Side-chain replacements in a minibinder for ribosomal protein bL9

The target was large ribosomal subunit protein bL9 from an unclassified member of the Elusimicrobiota, with this sequence: MKVILFQDIVKIGTAGEVKEVANGFARNYLLPRQIAHLATPANLKRWESEKKNRKIELEQSLEKAKSLASEIQNITLDLYANAGREEHLFGSITAQGIAEALLEKGFSVDKKNIILDAPIKMLGEYQVTLKLHSQVTPSLKVKVLPKSS

The starting design was a helical minibinder of 86 residues: SKEEEEALRLLKEFLSQKGINIDKPDEETIDKIFKLVFFTDEFFDFLYKIYSEEGYSEEEIYFYIQQDMFYVLEFLEELAKKYLNQ

A model of the two together, with the target as the first chain:
Amino acid sequence: MKVILFQDIVKIGTAGEVKEVANGFARNYLLPRQIAHLATPANLKRWESEKKNRKIELEQSLEKAKSLASEIQNITLDLYANAGREEHLFGSITAQGIAEALLEKGFSVDKKNIILDAPIKMLGEYQVTLKLHSQVTPSLKVKVLPKSS
Amino acid sequence: SKEEEEALRLLKEFLSQKGINIDKPDEETIDKIFKLVFFTDEFFDFLYKIYSEEGYSEEEIYFYIQQDMFYVLEFLEELAKKYLNQ
Repeated sequence: MKVILFQDIVKIGTAGEVKEVANGFARNYLLPRQIAHLATPANLKRWESEKKNRKIELEQSLEKAKSLASEIQNITLDLYANAGREEHLFGSITAQGIAEALLEKGFSVDKKNIILDAPIKMLGEYQVTLKLHSQVTPSLKVKVLPKSS
Repeated sequence: SKEEEEALRLLKEFLSQKGINIDKPDEETIDKIFKLVFFTDEFFDFLYKIYSEEGYSEEEIYFYIQQDMFYVLEFLEELAKKYLNQ
């Protein structure tokens, strides 16, 4: 009996493989437990479509992240804060504050994906790393400027 | 468990009838066991005959065979991992 395996089984086959196995094994273990399906033309077509759709979704997610990264790399995020002596802020700039400022510019980035080792405590220019995708980690230009000139 | 011990006893009986010893099997012996159990119907036919001769109904026979196959596969996967991944 030919079956499509949905999981790896040592010395029998790997997930996605079409294997010919004993009828008793298929009928009494693989099929009832839904570890495999019959390798009919319809099931083979369905299996190939599911693999293709998953691949397309992953490619689309990557392309969306690349497009966002390109836009973010072309902007400078200006943040205004009160500063005292030697350009030290009275407060700090956090990942949350950067996320909120990005949102105001139309970029929805979760604070968890803003890589900041410590809150920014001084005026100046910073390069802040964003994790938009496992393969897409652009650098954002952030300028921390005084509110009163 | 009691059910697992019975399944393995039946497996060992089947293999003994084929002249196969599972003590420290080599790769060739493991391949033979997997072929007999999963790529031919010889083990299924062995189990079916035993349960049929004991007077079980068709539904009971398939229930016990399904239970046996679960434990047998578990055991044989562990056996293969133990002696092939040195």

The site ran from a target loop carrying I9, V10, K11 and I12, past the strand residues E20 and V21 and the adjoining A22, to a helical region that included N23, G24, F25, N28, Y29, P32 and R33. The binder met it with its second, third and fourth helices. All structures and outcomes here were computed, not measured, with each effect judged by how a model rated the predicted interface. Each trial was made from the best design so far, called the working design, and compared with it.

Trial 1. The replacement F34Y added a hydroxyl to a ring in the binder's second helix that lay against target K11 and I12. It was predicted to be harmless, with no clear gain, and was not kept. The tyrosine touched the same residues, which suggested that the ring did the packing and the hydroxyl added little in this setting.

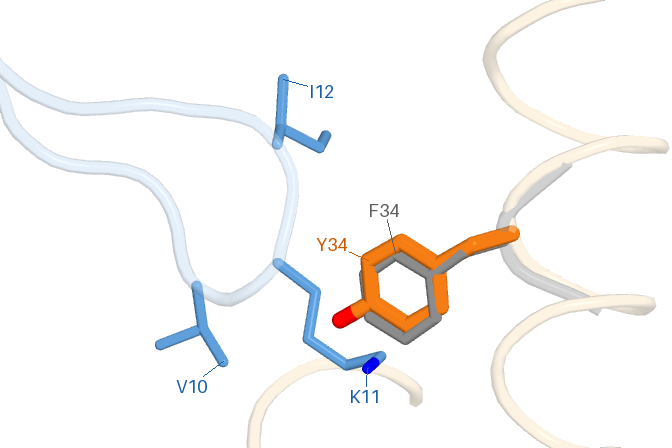
Binder replacement F34Y is shown with the old side chain in gray, the new one in orange, and target V10, K11 and I12 in blue. Only one of the repeated predictions is pictured each time, with dashes for its possible hydrogen bonds; the text counts only contacts that most of the models share.

Trial 2. In L8I+F39Q, the binder's L8, in the first helix, had no lasting contact with the target, while F39, in the second, rested on target I12 and V21. The pair was strongly disfavored by the calculation and was dropped. The model could no longer place the binder reliably. A polar amide was plausibly a poor partner for those hydrophobic side chains, although the trial could not separate this from an effect of L8I.

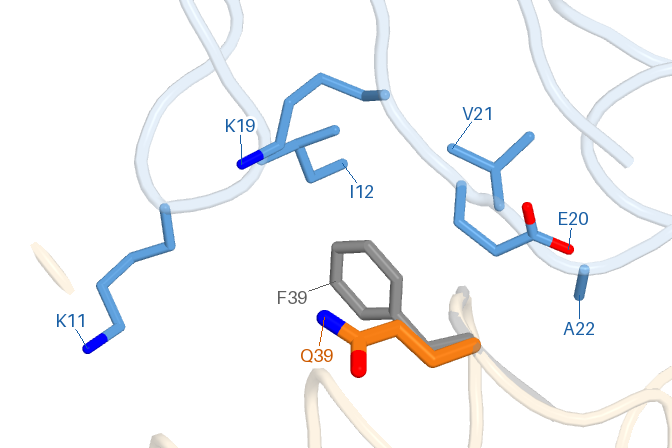
Binder replacement F39Q is shown near target I12, E20, V21 and A22.

Trial 3. F39Y changed only the binder ring that lay on target I12 and V21. The variant was a poorer predicted binder, so phenylalanine stayed. Its position on the target was uncertain, leaving no new contacts to interpret. One possible reason was the cost of drawing a hydroxyl out of water and onto a nonpolar patch.

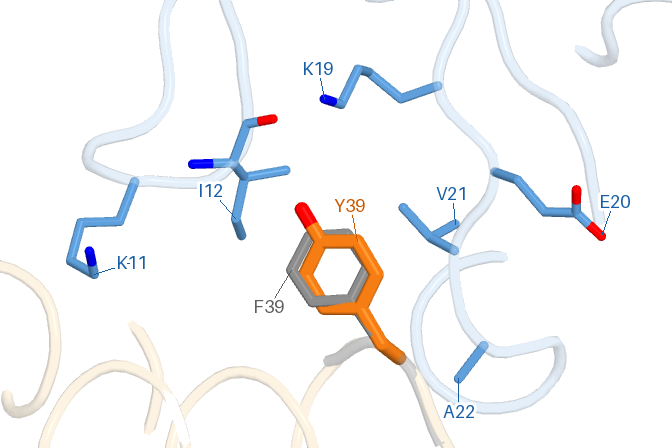
Binder replacement F39Y is shown near target I12, E20, V21 and A22.

Trial 4. K2E+F70H reversed a charge in the binder's first helix, where K2 had no regular target partner, and changed a fourth-helix ring that touched target Y29 and R33. The calculation was about indifferent, and the working design remained the starting one. E2 stayed out of the interface, and H70 met Y29 and R33 as before. Histidine apparently offered enough of a flat face to stand in for phenylalanine.

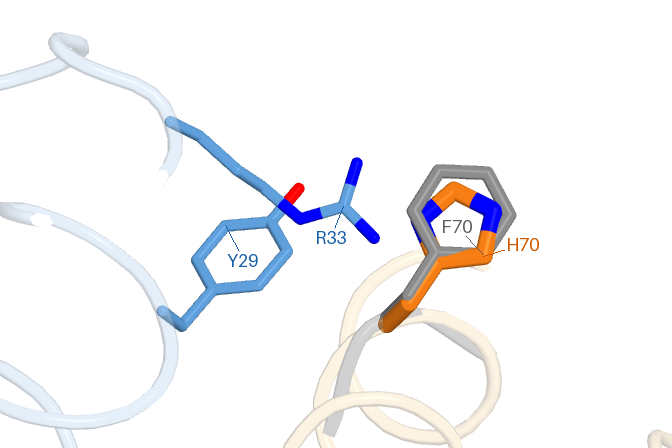
Binder replacement F70H is shown beside target Y29 and R33.

Trial 5. Q66Y put an aromatic ring in the binder's fourth helix, where glutamine had leaned on target N28. The replacement was predicted to be harmful and was set aside. No dependable arrangement of the complex emerged. The bulky, rigid ring may have suited this polar surface less well than a slender, flexible amide side chain.

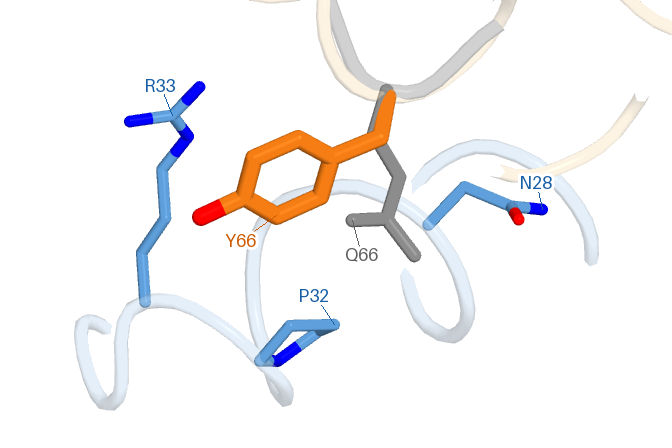
Binder replacement Q66Y is shown with target N28, P32 and R33.

Trial 6. D41I+F70Q altered the binder's D41, in the third helix, which hydrogen-bonded to the backbone of target N23 and G24, along with F70, which lay against target Y29 and R33. This was a far poorer predicted binder, and neither replacement was kept. The model gave it no trustworthy placement. Isoleucine has no side-chain atoms able to make the aspartate's hydrogen bonds, a likely cost, but losing the ring at position 70 may also have mattered.

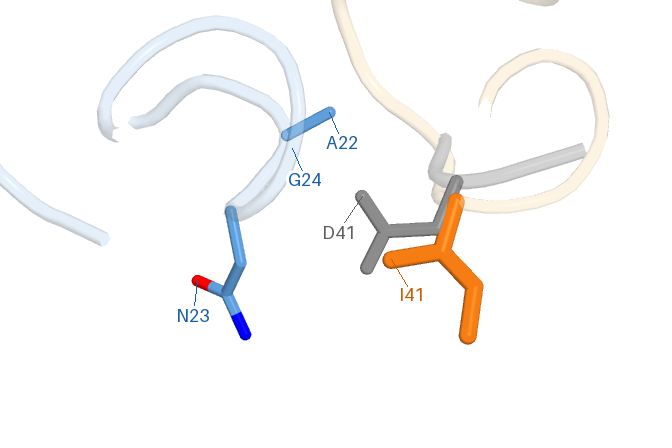
Binder replacement D41I, with the variant laid onto the earlier design's pose, is shown beside target A22, N23 and G24.

Trial 7. I30T+D31L changed neighbors in the binder's second helix that both engaged target K11, I30 by packing and D31 through a salt bridge. The calculation disfavored the pair, which was discarded. How the variant sat on the target was unresolved. Lysine offers a hydrocarbon stem and a charged tip, and these replacements probably made a poorer match to both, though their separate shares were unknown.

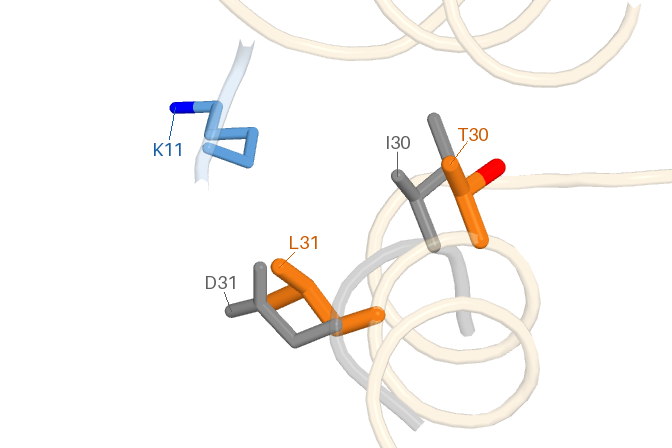
Binder replacements I30T+D31L are shown around target K11.

Trial 8. F44N exchanged a ring in the binder's third helix, which had covered target G24 and N28, for a small amide. It was predicted to be helpful and entered the working design. N44 still touched G24 and now hydrogen-bonded to N28, while binder Q66 gained a contact with target P32. The target's asparagine seemed better served by a polar partner than by a hydrophobic cover.

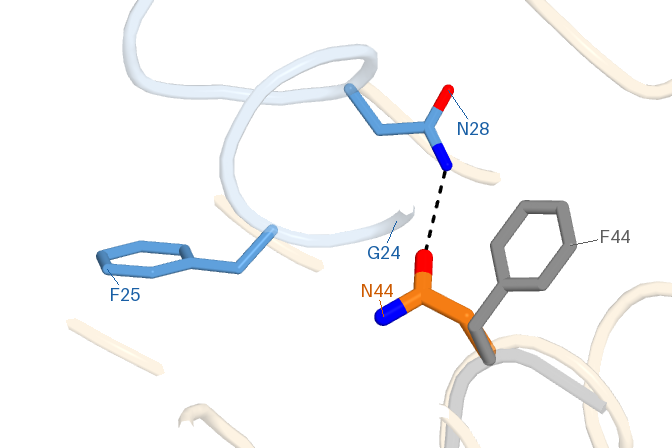
Binder replacement F44N is shown with target G24, F25 and N28.

Trial 9. F34Y+M69F changed the binder ring on target K11 and I12, together with a fourth-helix methionine that by then touched target F25 and Y29. The pair was favored by the calculation, and both replacements were carried forward with F44N. Y34 kept its packing and added a hydrogen bond to the backbone of target V10, while F69 spread across target G24, F25, N28 and Y29. Elsewhere, binder Y62 reached target N28, binder E77 settled against target V10, and binder F39 lost touch with target K19. Since F34Y alone had made little difference, the broad ring at position 69 was the likelier source of the gain, but M69F was not tested alone.

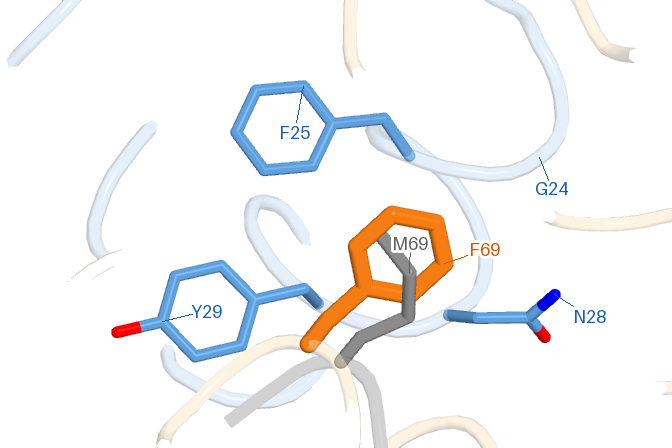
Binder replacement M69F is shown against target G24, F25, N28 and Y29.

Trial 10. F39Q was now tried by itself, at a point when the binder's ring contacted target I12, E20 and V21. The result was a poorer predicted binder, and F39 was retained. The glutamine only grazed target A22. Together with the tyrosine result, this suggested that the patch between the target's loop and strand preferred a wholly nonpolar side chain.

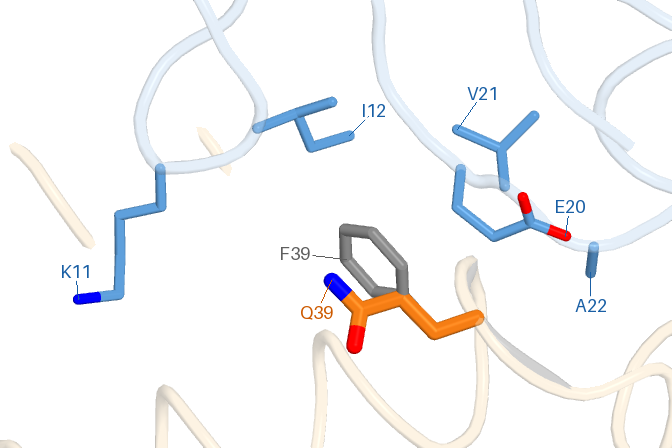
Binder replacement F39Q is shown with target K11, I12, E20, V21 and A22.

Trial 11. D31E+Y34Q lengthened the binder's acidic partner for target K11 and replaced the tyrosine that touched target K11 and I12 and bonded to the V10 backbone. The combination was predicted to be very harmful and was not adopted. The complex was too uncertain for its contacts to be read. Removing the ring may have left the target loop poorly supported, and the longer acid may have shifted the salt bridge, but neither effect was isolated.

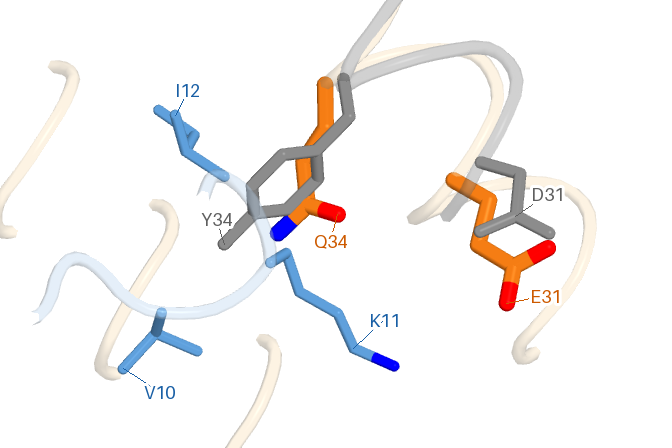
Binder replacements D31E+Y34Q are shown beside target V10, K11 and I12.

Trial 12. F38I replaced a ring in the binder's second helix that sat against target I12 and F25, at a residue whose backbone hydrogen-bonded to that of target A22. It was predicted to be about neutral, so the working design kept F38. Isoleucine preserved all of those interactions. Binder L73 gained target F25, while binder Y34 lost its bond to target V10, and binder F39 and Y62 parted from target I12 and N28, respectively. Hydrophobic bulk appeared sufficient at position 38, and a bond between backbones needed no aromatic side chain.

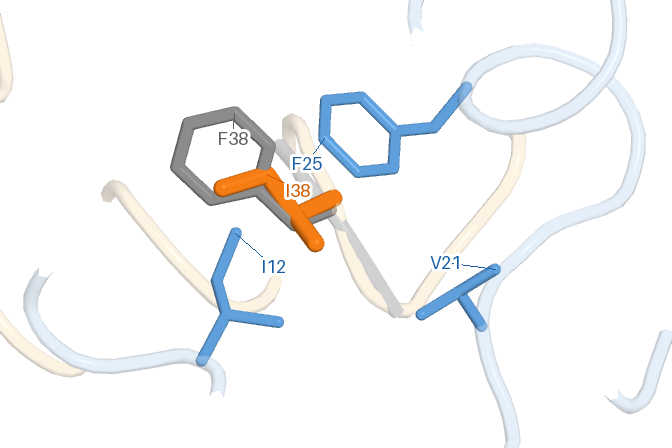
Binder replacement F38I is shown among target I12, V21 and F25.

Trial 13. Q66V put a short, branched side chain where the binder's glutamine reached target N28 and P32. The calculation disfavored it heavily, and glutamine stayed. Valine touched only N28, and binder F69 lost its contact with target G24. With tyrosine also disfavored, the position seemed to need a long, flexible, polar side chain. Valine's low preference for helices may have added to a penalty that the modest contact changes did not fully explain.

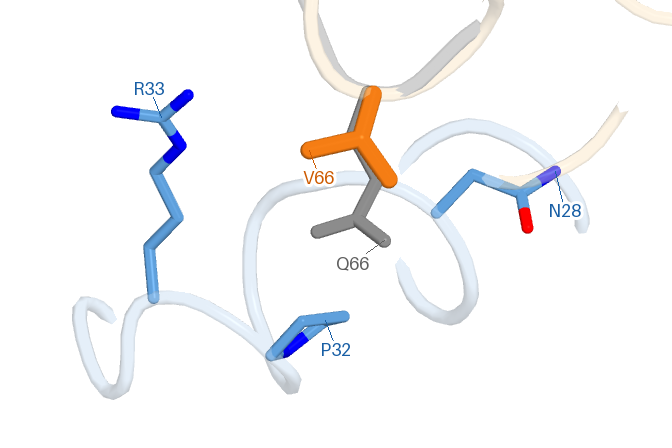
Binder replacement Q66V is shown with target N28, P32 and R33.

Trial 14. F69L+L73Y changed successive turns of the binder's fourth helix, where F69 covered target G24, F25, N28 and Y29, and L73 touched target I9 and Y29. The variant was a much poorer predicted binder and was dropped. L69 reached only N28. Y73 lay against F25 and Y29 and hydrogen-bonded to the F25 backbone, but no longer met I9. Binder Y34 and E77 both lost their bonds to the backbone of target V10. Moving the aromatic bulk one turn along the helix probably disturbed the fit to both helix and loop of the target, and the new hydrogen bond did not compensate.

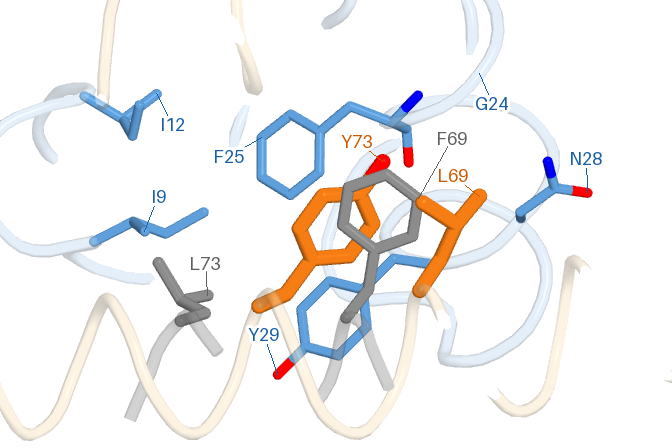
Binder replacements F69L+L73Y are shown with target I9, I12, G24, F25, N28 and Y29.

Trial 15. F70H, this time without K2E, again changed the binder ring lying on target Y29 and R33. It gave a better predicted binder and joined the working design. H70 kept the same partners, and the contact changes occurred nearby: binder Q66 now touched Y29 and R33 and hydrogen-bonded to R33, while binder F69 left target N28. The smaller, more polar ring may have let the glutamine approach the arginine. The neutral result in trial 4 could have reflected either K2E or the earlier interface, which lacked the replacements adopted since.

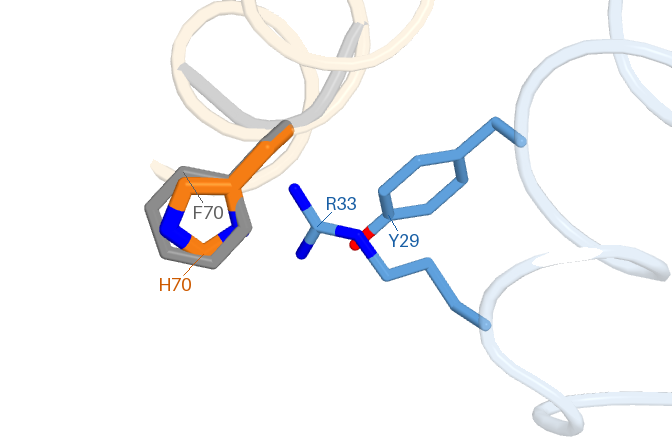
Binder replacement F70H is shown next to target Y29 and R33.

Trial 16. Y34I replaced the binder tyrosine that now lay along target V10, K11 and I12 and bonded to the V10 backbone. The replacement was disfavored by the calculation and was not kept. Isoleucine touched only K11, and binder I30 lost its own contact with that lysine. Because phenylalanine and tyrosine had fared alike, the reach and flat surface of the ring probably mattered more than the hydroxyl.

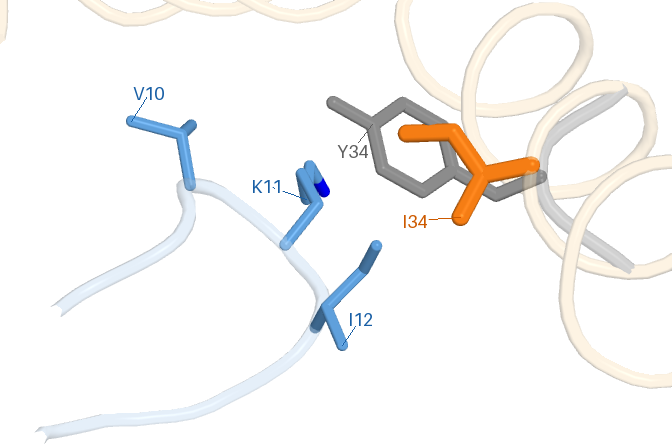
Binder replacement Y34I is shown beside target V10, K11 and I12.

Trial 17. D41N swapped acid for amide at the binder residue that hydrogen-bonded to the backbone of target N23 and G24. It was predicted to be harmless but no real improvement, so D41 remained. Asparagine made the same bonds. Backbone NH groups near the start of a helix are often free to meet an acceptor, and a well-placed oxygen seemed more important here than a negative charge.

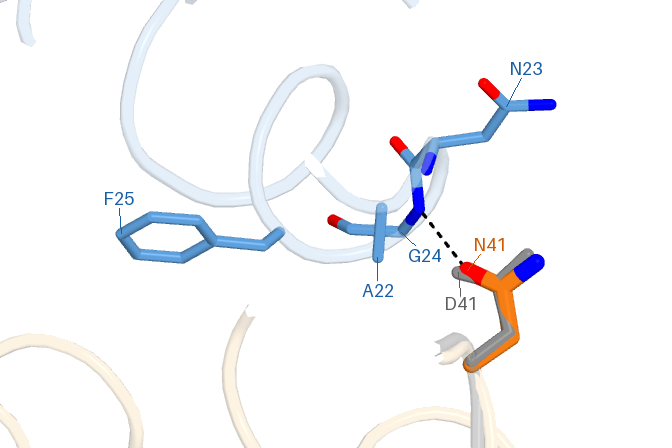
Binder replacement D41N is shown with target A22, N23, G24 and F25.

Trial 18. Y34M+E77L changed the binder residues that hydrogen-bonded to the backbone of target V10. Y34 also lay along target V10, K11 and I12, and E77, in the fourth helix, touched target I9 and V10. The calculation strongly disfavored the pair, and the working design stood. M34 still met K11 and I12, and L77 still met I9 and V10, but the hydrogen bonds were gone. Binder Q66 also lost target Y29 and R33, although binder F39 and F69 regained target K19 and N28, respectively. Aliphatic packing apparently could not substitute for the ring and the polar links to this loop, though the cost could not be divided between the replacements.

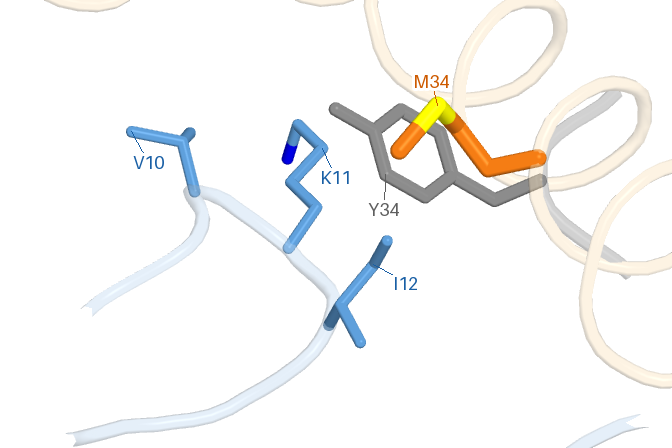
Binder replacement Y34M is shown beside target V10, K11 and I12.

The best design overall was the one from trial 15, carrying F34Y+F44N+M69F+F70H. It was a far better predicted binder than the starting design, and its interface was modelled with confidence.

Its sequence was: SKEEEEALRLLKEFLSQKGINIDKPDEETIDKIYKLVFFTDEFNDFLYKIYSEEGYSEEEIYFYIQQDFHYVLEFLEELAKKYLNQ

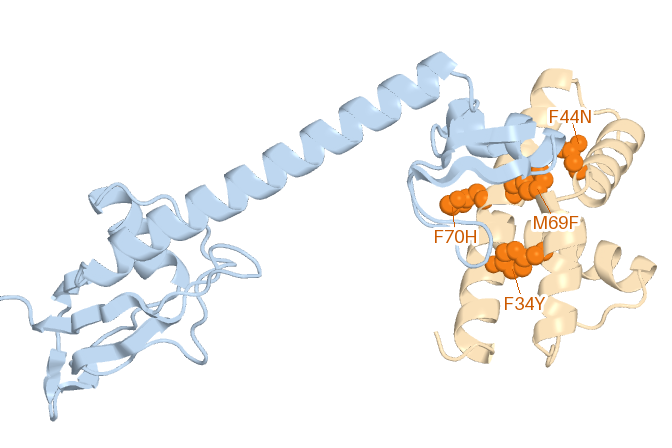
The whole final complex is shown with the target in pale blue, the binder in pale orange, and the side chains of F34Y+F44N+M69F+F70H as orange spheres.

Along the target's loop and strand, the predictions favored an aromatic ring at binder position 34 and a nonpolar ring at 39, while position 38 accepted either phenylalanine or isoleucine. The favored designs also kept binder I30 and D31 around target K11, L73 against target I9 and Y29, and E77 bonded to the target V10 backbone, although these were changed only in pairs. Along the target's helical region, the predictions favored a small hydrogen-bond acceptor, aspartate or asparagine, at binder position 41, asparagine at 44 to meet target N28, and glutamine at 66. Phenylalanine at 69 was favored in company with Y34, and histidine at 70 was favored in the later interface.

The predictions argued against adding polarity at binder position 39, removing the ring at 34, or putting a bulky ring or a short branched side chain at 66. They also disfavored the combinations that moved aromatic bulk from 69 to 73 or put hydrophobic residues in place of the polar groups at 31, 41 or 77. Overall, they favored a binder that covered target I12, V21, F25 and Y29 with rings and hydrophobic side chains, and offered polar partners to the target's exposed backbone and to its K11, N28 and R33.